A tryptophan on a helix is the landmark of this binding site, with tyrosines, isoleucines and acidic residues making up much of the surface around it. The target is a FtsK gamma domain-containing protein from Paenibacillus, possibly a single domain of it, and the binder is a nanobody. Every structure and every verdict on binding here comes from computation, not from experiment.

Target sequence: MNEITQEYIDDSIKKANGIYDEIVGKAKSNGVIYVEWVMRTFSVNWYGASYVIERMEDEGLCGSWQKEGYRKMF

Starting nanobody: QVQLQESGGGLVQPGGSLRLSCAASGFLVSRNFMSWVRQAPGEGREWVSSITIFRGSAYYADSVKGRFTIARDNVKNTLYLLMDSLKSDDTAVYYCARLDGLTLTTSWGQGTQVTVSS

Backbone model:
């Protein structure tokens, strides 16, 4: 089994960061955000989606992760 | 070969402390969503704690918040659960869980028994 590379993760982050403002805007309209929703809606992979959601929490745009798998948008 | 090996469980008095370890092989804990989950006798699995990949932010179930700490050591490729102020309700088998970000499937270890009893 091949281990996922840092280059793959970095490329994933770059793609998702490039559309960050679009993701934030649509997530605010949706009211909640979760990884699978970002992946489907913007065609980014799990690492890109996870990164921008963690960034949003750090920036105060969403709440903490809930065990049901979502975060509330503010 | 993805493997997760939990250790550090045991018998402890109420108010005591334990440190659980999860040694990972076949993947890097720093590149996966890692969690601790527990299962008490006759019950389903209960989420305990998770740590995020990029920020390393920790999240806890309300029942353990303030008493448990999740941590990872990326050099040793090991996840930890530091448990303080243990109560009888914490008695369970504790599992280390990995969400694979490529396949979106969860891998589990074999678990380590924690028993809190006077």
């Amino acid at each position: 089994m091949n281990e996922i590379t840092q280059e793959y993760i970095d490329d994933s982050i770059k793609k998702a960061n490039g559309i960050y403002d679009e993701i934030v805007g649509k997530a605010k309209s949706n009211g909640v955000i979760y990884v699978e929703w970002v992946m489907r809606t913007f065609s980014v992979n799990w690492y890109g989606a996870s990164y921008v959601i963690e960034r949003m929490e750090d920036e105060g745009l969403c709440g903490s992760w809930q065990k049901e798998g979502y975060r509330k948008m503010f | 070969q993805v493997q997760l090996q939990e250790s550090g469980g045991g018998l402890v008095q109420p108010g005591g402390s334990l440190r659980l370890s999860c040694a990972a092989s076949g993947f890097l804990v720093s590149r996966n969503f890692m969690s601790w989950v527990r299962q008490a006798p006759g019950e389903g699995r209960e989420w305990v704690s998770s740590i995020t990949i990029f920020r390393g932010s920790a999240y806890y179930a309300d029942s353990v918040k303030g008493r448990f700490t999740i941590a990872r050591d990326n050099v040793k490729n090991t996840l930890y659960l530091l448990m303080d102020s243990l109560k009888s309700d914490d008695t369970a088998v504790y599992y280390c869980a990995r969400l694979d970000g490529l396949t979106l499937t969860t891998s589990w270890g074999q678990g380590t028994q924690v028993t809190v009893s006077s």

Numbering is sequential along each chain, not by an antibody scheme. In the starting model, the landmark, target Trp46, meets binder Phe33, Ile53, Leu99 and Leu104. The binder's CDR2 loop hydrogen bonds to target Glu54, while CDR1 reaches toward the target's N-terminus.

The first trial, F27K in CDR1, is predicted to bind far worse than the start. Binder Phe27 only grazes target Glu3, yet the lysine variant has no reliable pose. So faint a contact does not explain the loss, and the ring may instead support the loop's own shape.

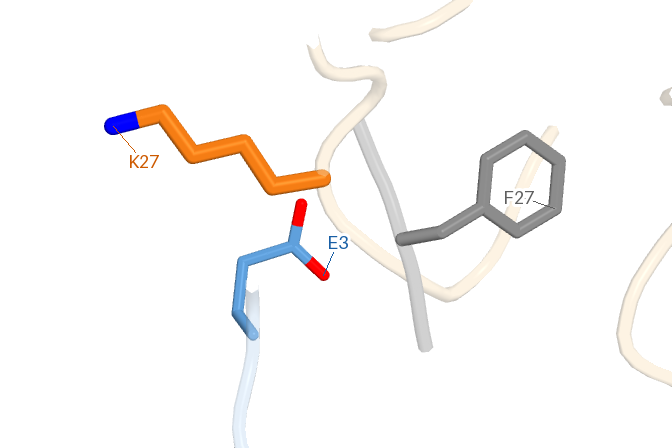
F27K is overlaid on the earlier pose near target Glu3, with the old side chain gray, the new one orange and the target blue. In every panel, a dashed line is a polar contact in that particular model; the text follows the consensus of the predictions, so the two can differ.

R31D, also in CDR1, scores below the start. Binder Arg31 hydrogen bonds to the backbone of target Ile4 and lies against Gln6 and Ile9. The aspartate variant cannot be placed with confidence. A short acid probably suits neither these isoleucines nor the nearby target Glu3.

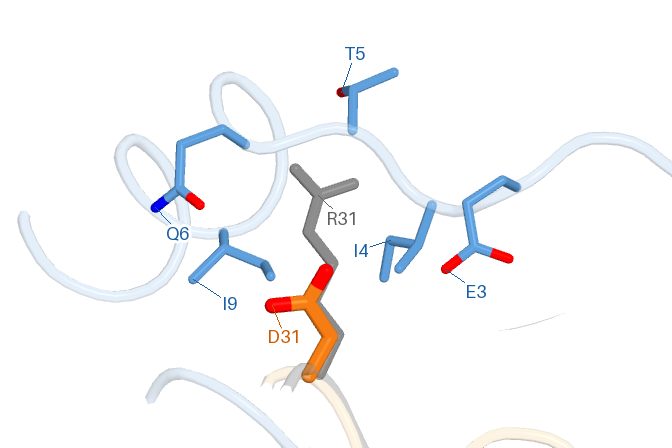
R31D is overlaid on the earlier pose beside target Glu3, Ile4, Gln6 and Ile9.

With I53K in CDR2, computed binding goes down sharply. Binder Ile53 rests on target Trp46 and Tyr47, and lysine leaves the pose uncertain. The likely cost is burying a charge where a compact hydrocarbon side chain fitted.

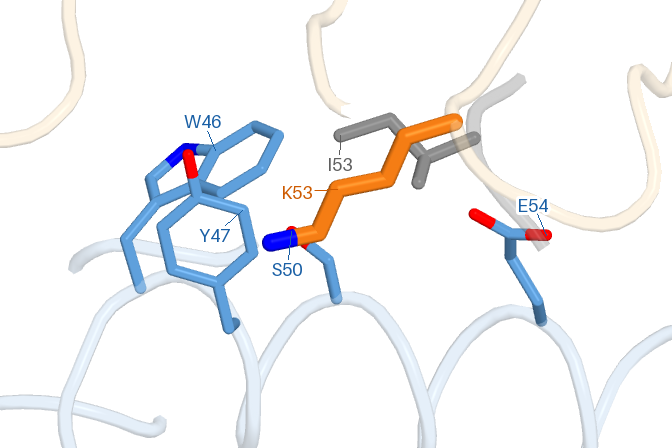
I53K is overlaid on the earlier pose with target Trp46, Tyr47, Ser50 and Glu54.

R31I is predicted to be harmless, though no better. Isoleucine gives up the hydrogen bond to target Ile4, but touches Ile4 and Ile9 and keeps the backbone bond to Tyr47. Binder Leu28 also loses its bond to target Glu3. Nonpolar packing seems to compensate, as aspartate could not. The start remains the best design so far.

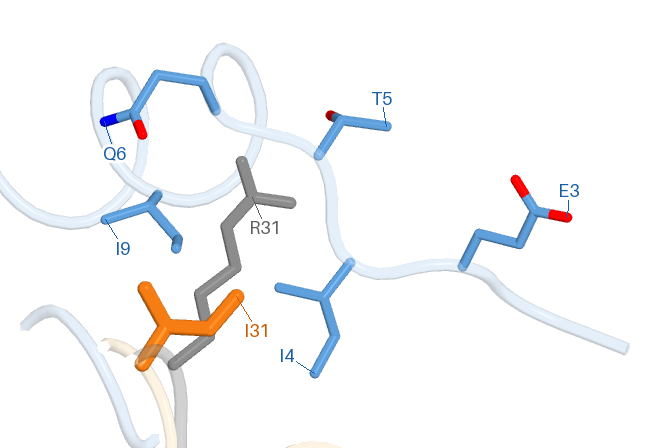
R31I is shown with target Glu3, Ile4, Gln6 and Ile9.

R55Y in CDR2 is predicted to bind better and is carried forward. The binder's arginine lay against target Glu54 and formed a salt bridge with Asp58. Tyrosine gives up that bridge but still touches both residues, keeps the backbone bond to Glu54, and adds packing against Tyr51 and the target's own Arg55. The bond from binder Leu28 to target Glu3 again disappears. A broad ring across this helix appears to be worth more than the charge pair.

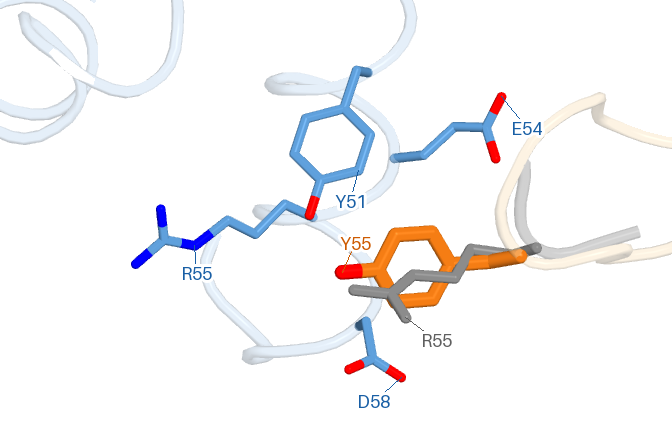
R55Y is shown with target Tyr51, Glu54, Arg55 and Asp58.

G101V in CDR3 scores below the best design so far. Glycine only brushes target Trp46 and Tyr47, whereas valine presses against both. However, binder Leu102 loses target Tyr8, and binder Leu104 loses Trp46. The added bulk probably displaces the loop, so a local gain costs packing elsewhere.

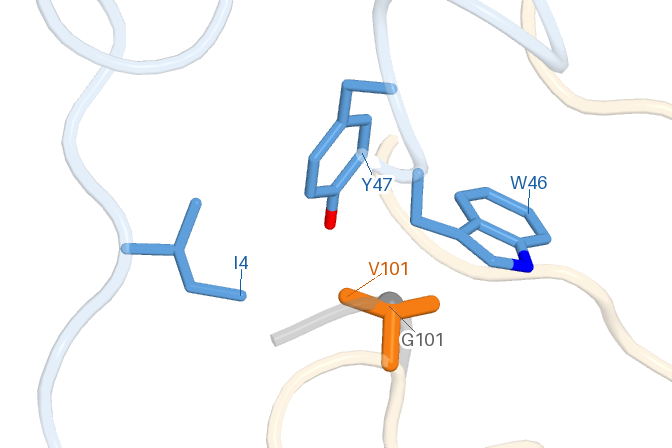
G101V is shown near target Ile4, Trp46 and Tyr47.

Predicted affinity is higher with F33W in CDR1, which is kept alongside R55Y. In the design it is made from, binder Phe33 touches only target Trp46, while tryptophan reaches Trp65 as well. The larger indole plausibly spans the space between these rings more fully.

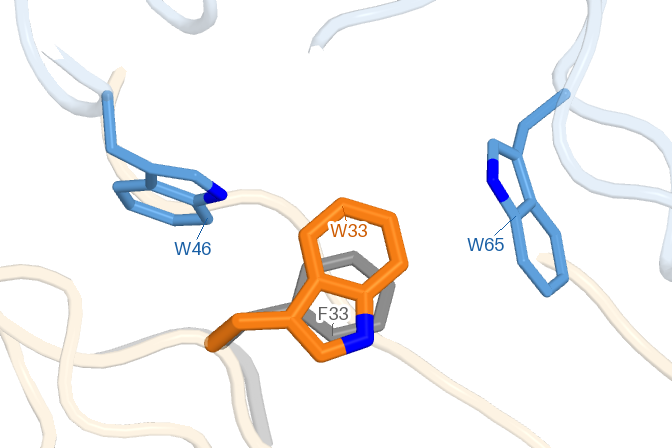
F33W is shown with target Trp46 and Trp65.

Y55I is predicted to be harmful. Isoleucine retains the contacts with target Glu54 and Asp58 but loses target Tyr51 and Arg55, the very residues tyrosine had added. Hydrophobicity alone seems insufficient without the ring's reach.

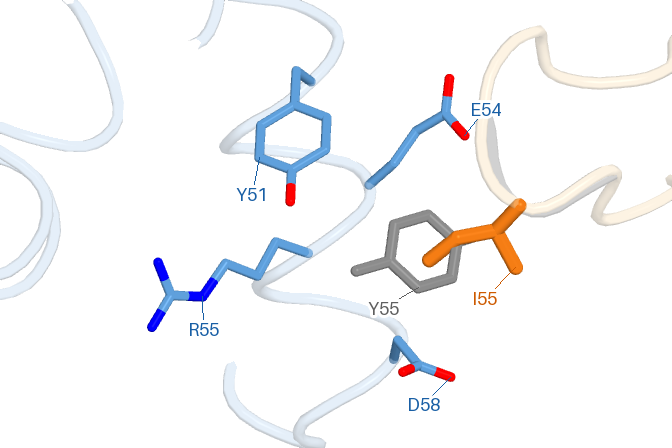
Y55I is shown against target Tyr51, Glu54, Arg55 and Asp58.

L104V in CDR3 scores far below the best design so far. Binder Leu104 leans on target Trp46, and with valine no dependable pose emerges. Valine is shorter and branches closer to the backbone, so it may fall short of the indole or distort the loop.

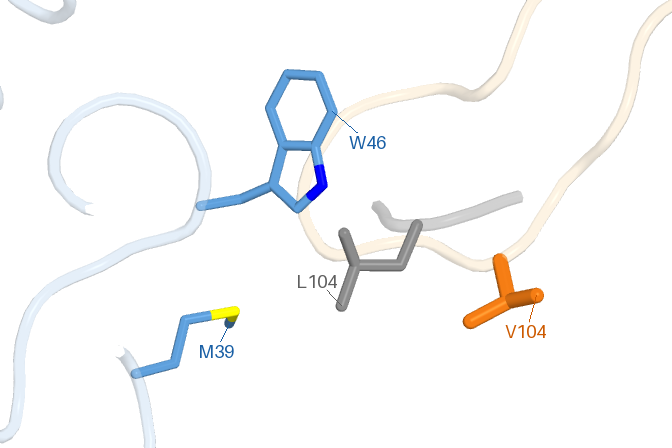
L104V is shown beside target Met39 and Trp46.

Computed binding goes up with L99F in CDR3, and the mutation joins R55Y and F33W. Leucine and phenylalanine both contact target Trp46, so no new partner explains the gain. An aromatic ring may simply fit the indole more closely.

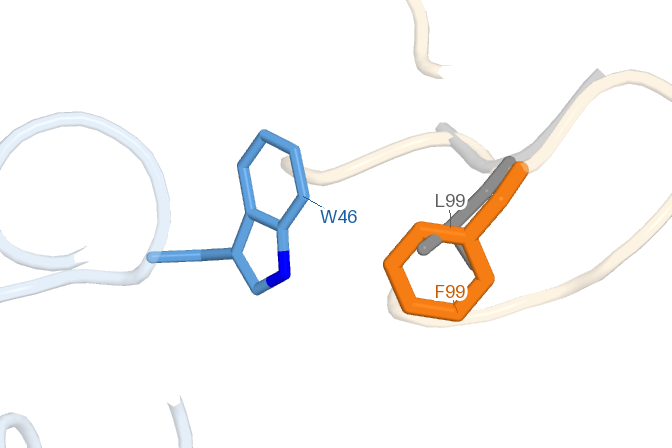
L99F is shown next to target Trp46.

Y55A is predicted to bind far worse. It removes the ring that covers target Tyr51, Glu54, Arg55 and Asp58, and the complex is no longer modelled with confidence. Alanine could in principle still make the backbone bond to Glu54, which suggests that the side chain's packing is what matters.

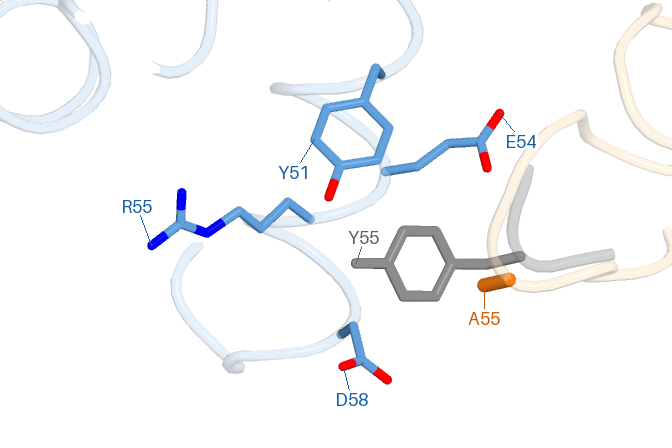
Y55A is shown with target Tyr51, Glu54, Arg55 and Asp58.

With F54I in CDR2, predicted affinity is much lower. Binder Phe54 nestles among target Ile9, Ile13, Ser50, Tyr51 and Glu54, and its backbone bonds to Glu54. The variant has no trustworthy pose. Isoleucine is also nonpolar, but probably cannot fill this space between helices as a flat ring does.

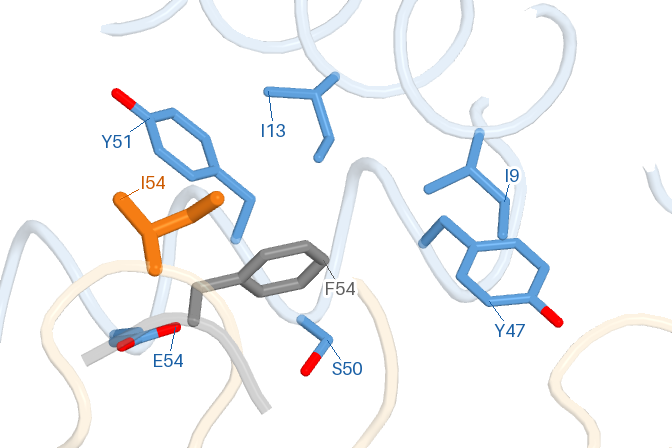
F54I is shown among target Ile9, Ile13, Tyr47, Ser50, Tyr51 and Glu54.

I53V scores above the best design so far and is carried forward. Valine keeps isoleucine's contact with target Trp46 and its backbone bond to Glu54, while the neighbouring binder Phe54 gains contact with target Tyr47. Trimming one carbon may let the loop settle closer. Unlike lysine, valine also keeps the position compact and nonpolar.

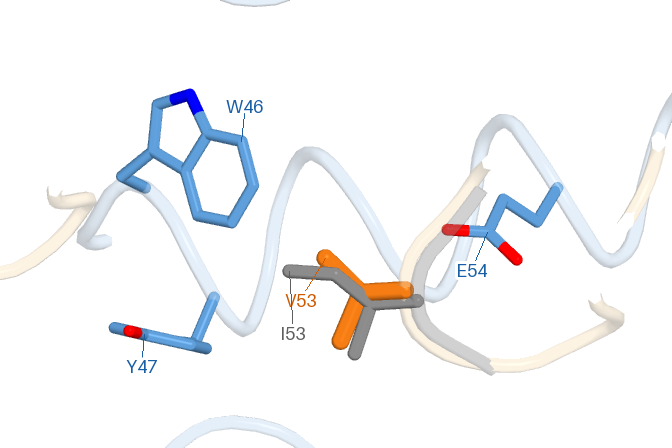
I53V is shown with target Trp46, Tyr47 and Glu54.

L104M leaves computed binding about level, so leucine stays. Methionine holds the contact with target Trp46 and extends to Met39, without evident benefit. Taken with valine's result, this suggests that the position needs at least leucine's length and gains little from more.

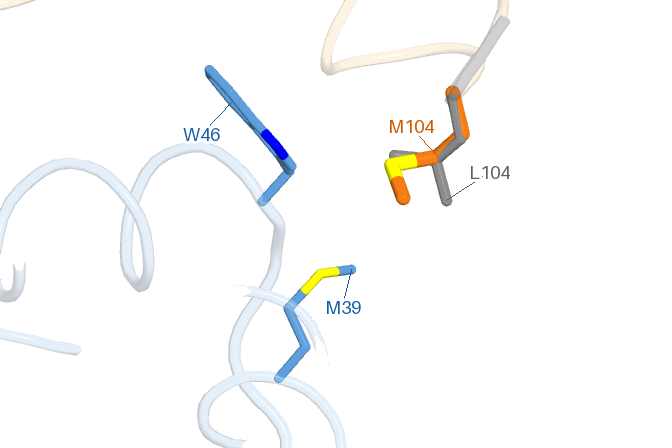
L104M is shown beside target Met39 and Trp46.

Y59R in CDR2 is predicted to be very harmful. Binder Tyr59 hydrogen bonds to target Glu57 and Arg71 while lying against Glu57, Ser64 and Trp65. Arginine might be expected to pair with Glu57, but the variant cannot be placed reliably. Loss of the ring and repulsion from target Arg71 are plausible causes.

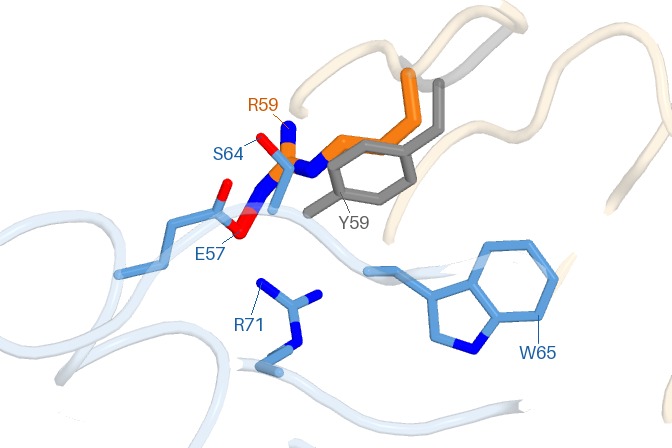
Y59R is shown with target Glu57, Ser64, Trp65 and Arg71.

Y59W also scores far below the best design so far. Tryptophan retains only the contact with target Trp65, and the hydrogen bonds vanish. In addition, binder Trp33 loses target Trp65, and binder Trp47 loses target Lys67. Being aromatic is apparently not enough: the site seems to need tyrosine's hydroxyl, and a larger ring may unsettle its neighbours.

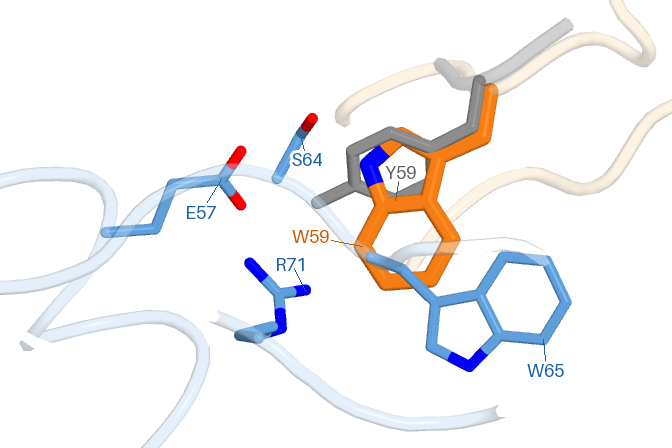
Y59W is shown among target Glu57, Ser64, Trp65 and Arg71.

Y55I, now tried in a design that includes L99F and I53V, is predicted to bind far worse. The ring spanning target Tyr51, Glu54, Arg55 and Asp58 is removed again, and this time the pose is uncertain. The penalty is larger than before, suggesting that a mutation's cost depends on the rest of the binder.

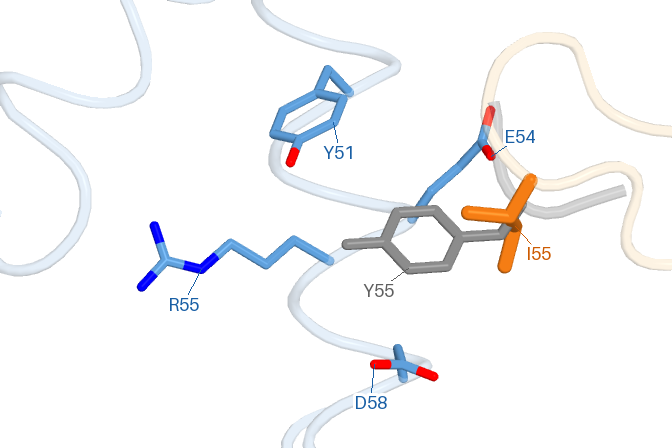
Y55I is overlaid on the earlier pose with target Tyr51, Glu54, Arg55 and Asp58.

Computed binding goes down steeply with Y55D, and no convincing pose is found. Aspartate lacks tyrosine's broad surface and would put a negative charge beside target Glu54 and Asp58. Lost packing and repulsion probably outweigh any attraction to target Arg55.

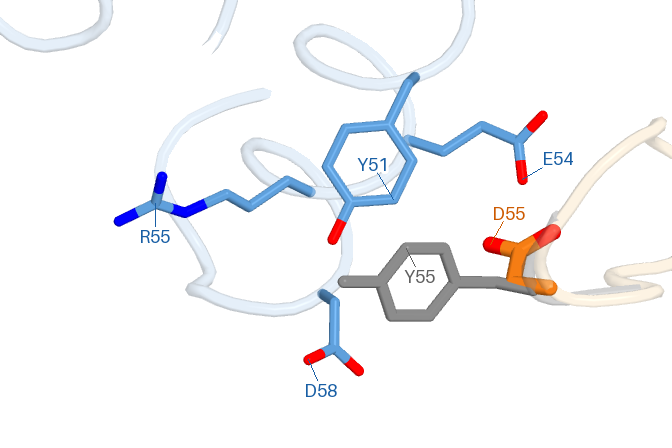
Y55D is overlaid on the earlier pose near target Tyr51, Glu54, Arg55 and Asp58.

R31Y leaves predicted affinity essentially unchanged, and arginine is retained. Both residues touch target Ile4 and Ile9, hydrogen bond to Gln6, and bond through their backbone to Tyr47. Tyrosine lacks arginine's packing against Gln6 and its bond to the Ile4 backbone. As with isoleucine, that bond appears dispensable when the nonpolar patch stays covered.

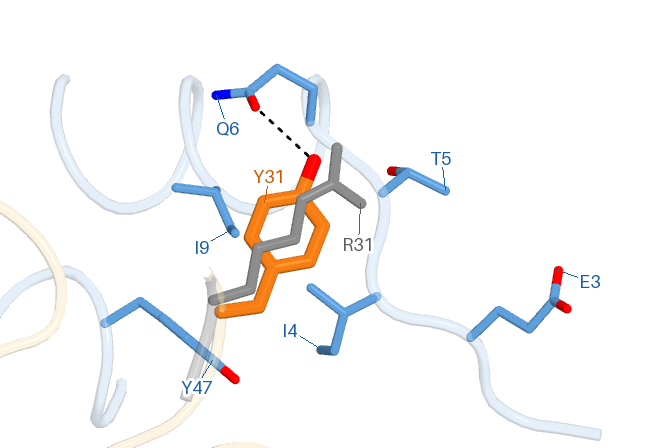
R31Y is shown with target Ile4, Gln6, Ile9 and Tyr47.

The best design overall carries F33W/I53V/R55Y/L99F. It is predicted to bind far better than the start, and its interface is modelled with confidence.

Final nanobody: QVQLQESGGGLVQPGGSLRLSCAASGFLVSRNWMSWVRQAPGEGREWVSSITVFYGSAYYADSVKGRFTIARDNVKNTLYLLMDSLKSDDTAVYYCARFDGLTLTTSWGQGTQVTVSS

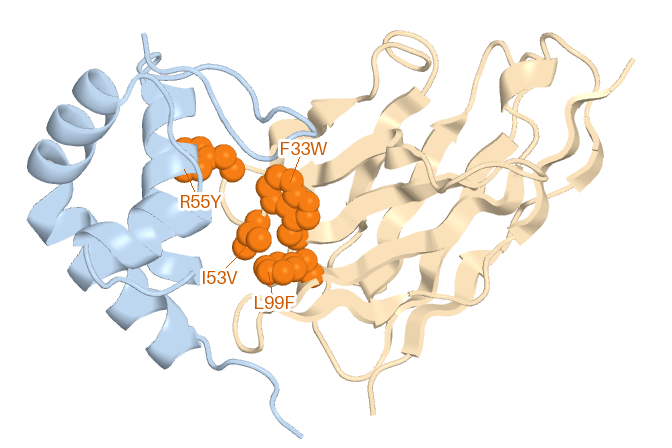
The final complex shows the target in pale blue and the binder in pale orange, with the F33W/I53V/R55Y/L99F side chains as orange spheres.

For this target, the predictions favor a close nonpolar fit around Trp46. The binder supplies it with tryptophan at 33, which also reaches target Trp65, phenylalanine at 99, a compact valine at 53, and leucine or methionine at 104. Glycine is preferred to valine at 101, apparently because it leaves the neighbouring CDR3 contacts intact.

In CDR2, the predictions favor hydrogen bonds to target Glu54 from binder Thr52 and the backbone of residues 53 to 55, together with specific rings. These are phenylalanine at 54 to fit between helices, tyrosine at 55 to stretch from target Tyr51 to Asp58, and tyrosine at 59 to bond with target Glu57 and Arg71. Binder position 31 is more tolerant, accepting arginine, isoleucine or tyrosine over target Ile4 and Ile9. The model also has binder Trp47 on target Trp65 and Lys67, binder Leu102 on target Ile4 and Tyr8, and a salt bridge from binder Arg98 to target Glu3, though no trial mutates these positions.

The predictions argue against lysine at binder positions 27 and 53, aspartate at 31 and 55, smaller side chains at 54, 55 and 104, and either arginine or tryptophan in place of Tyr59.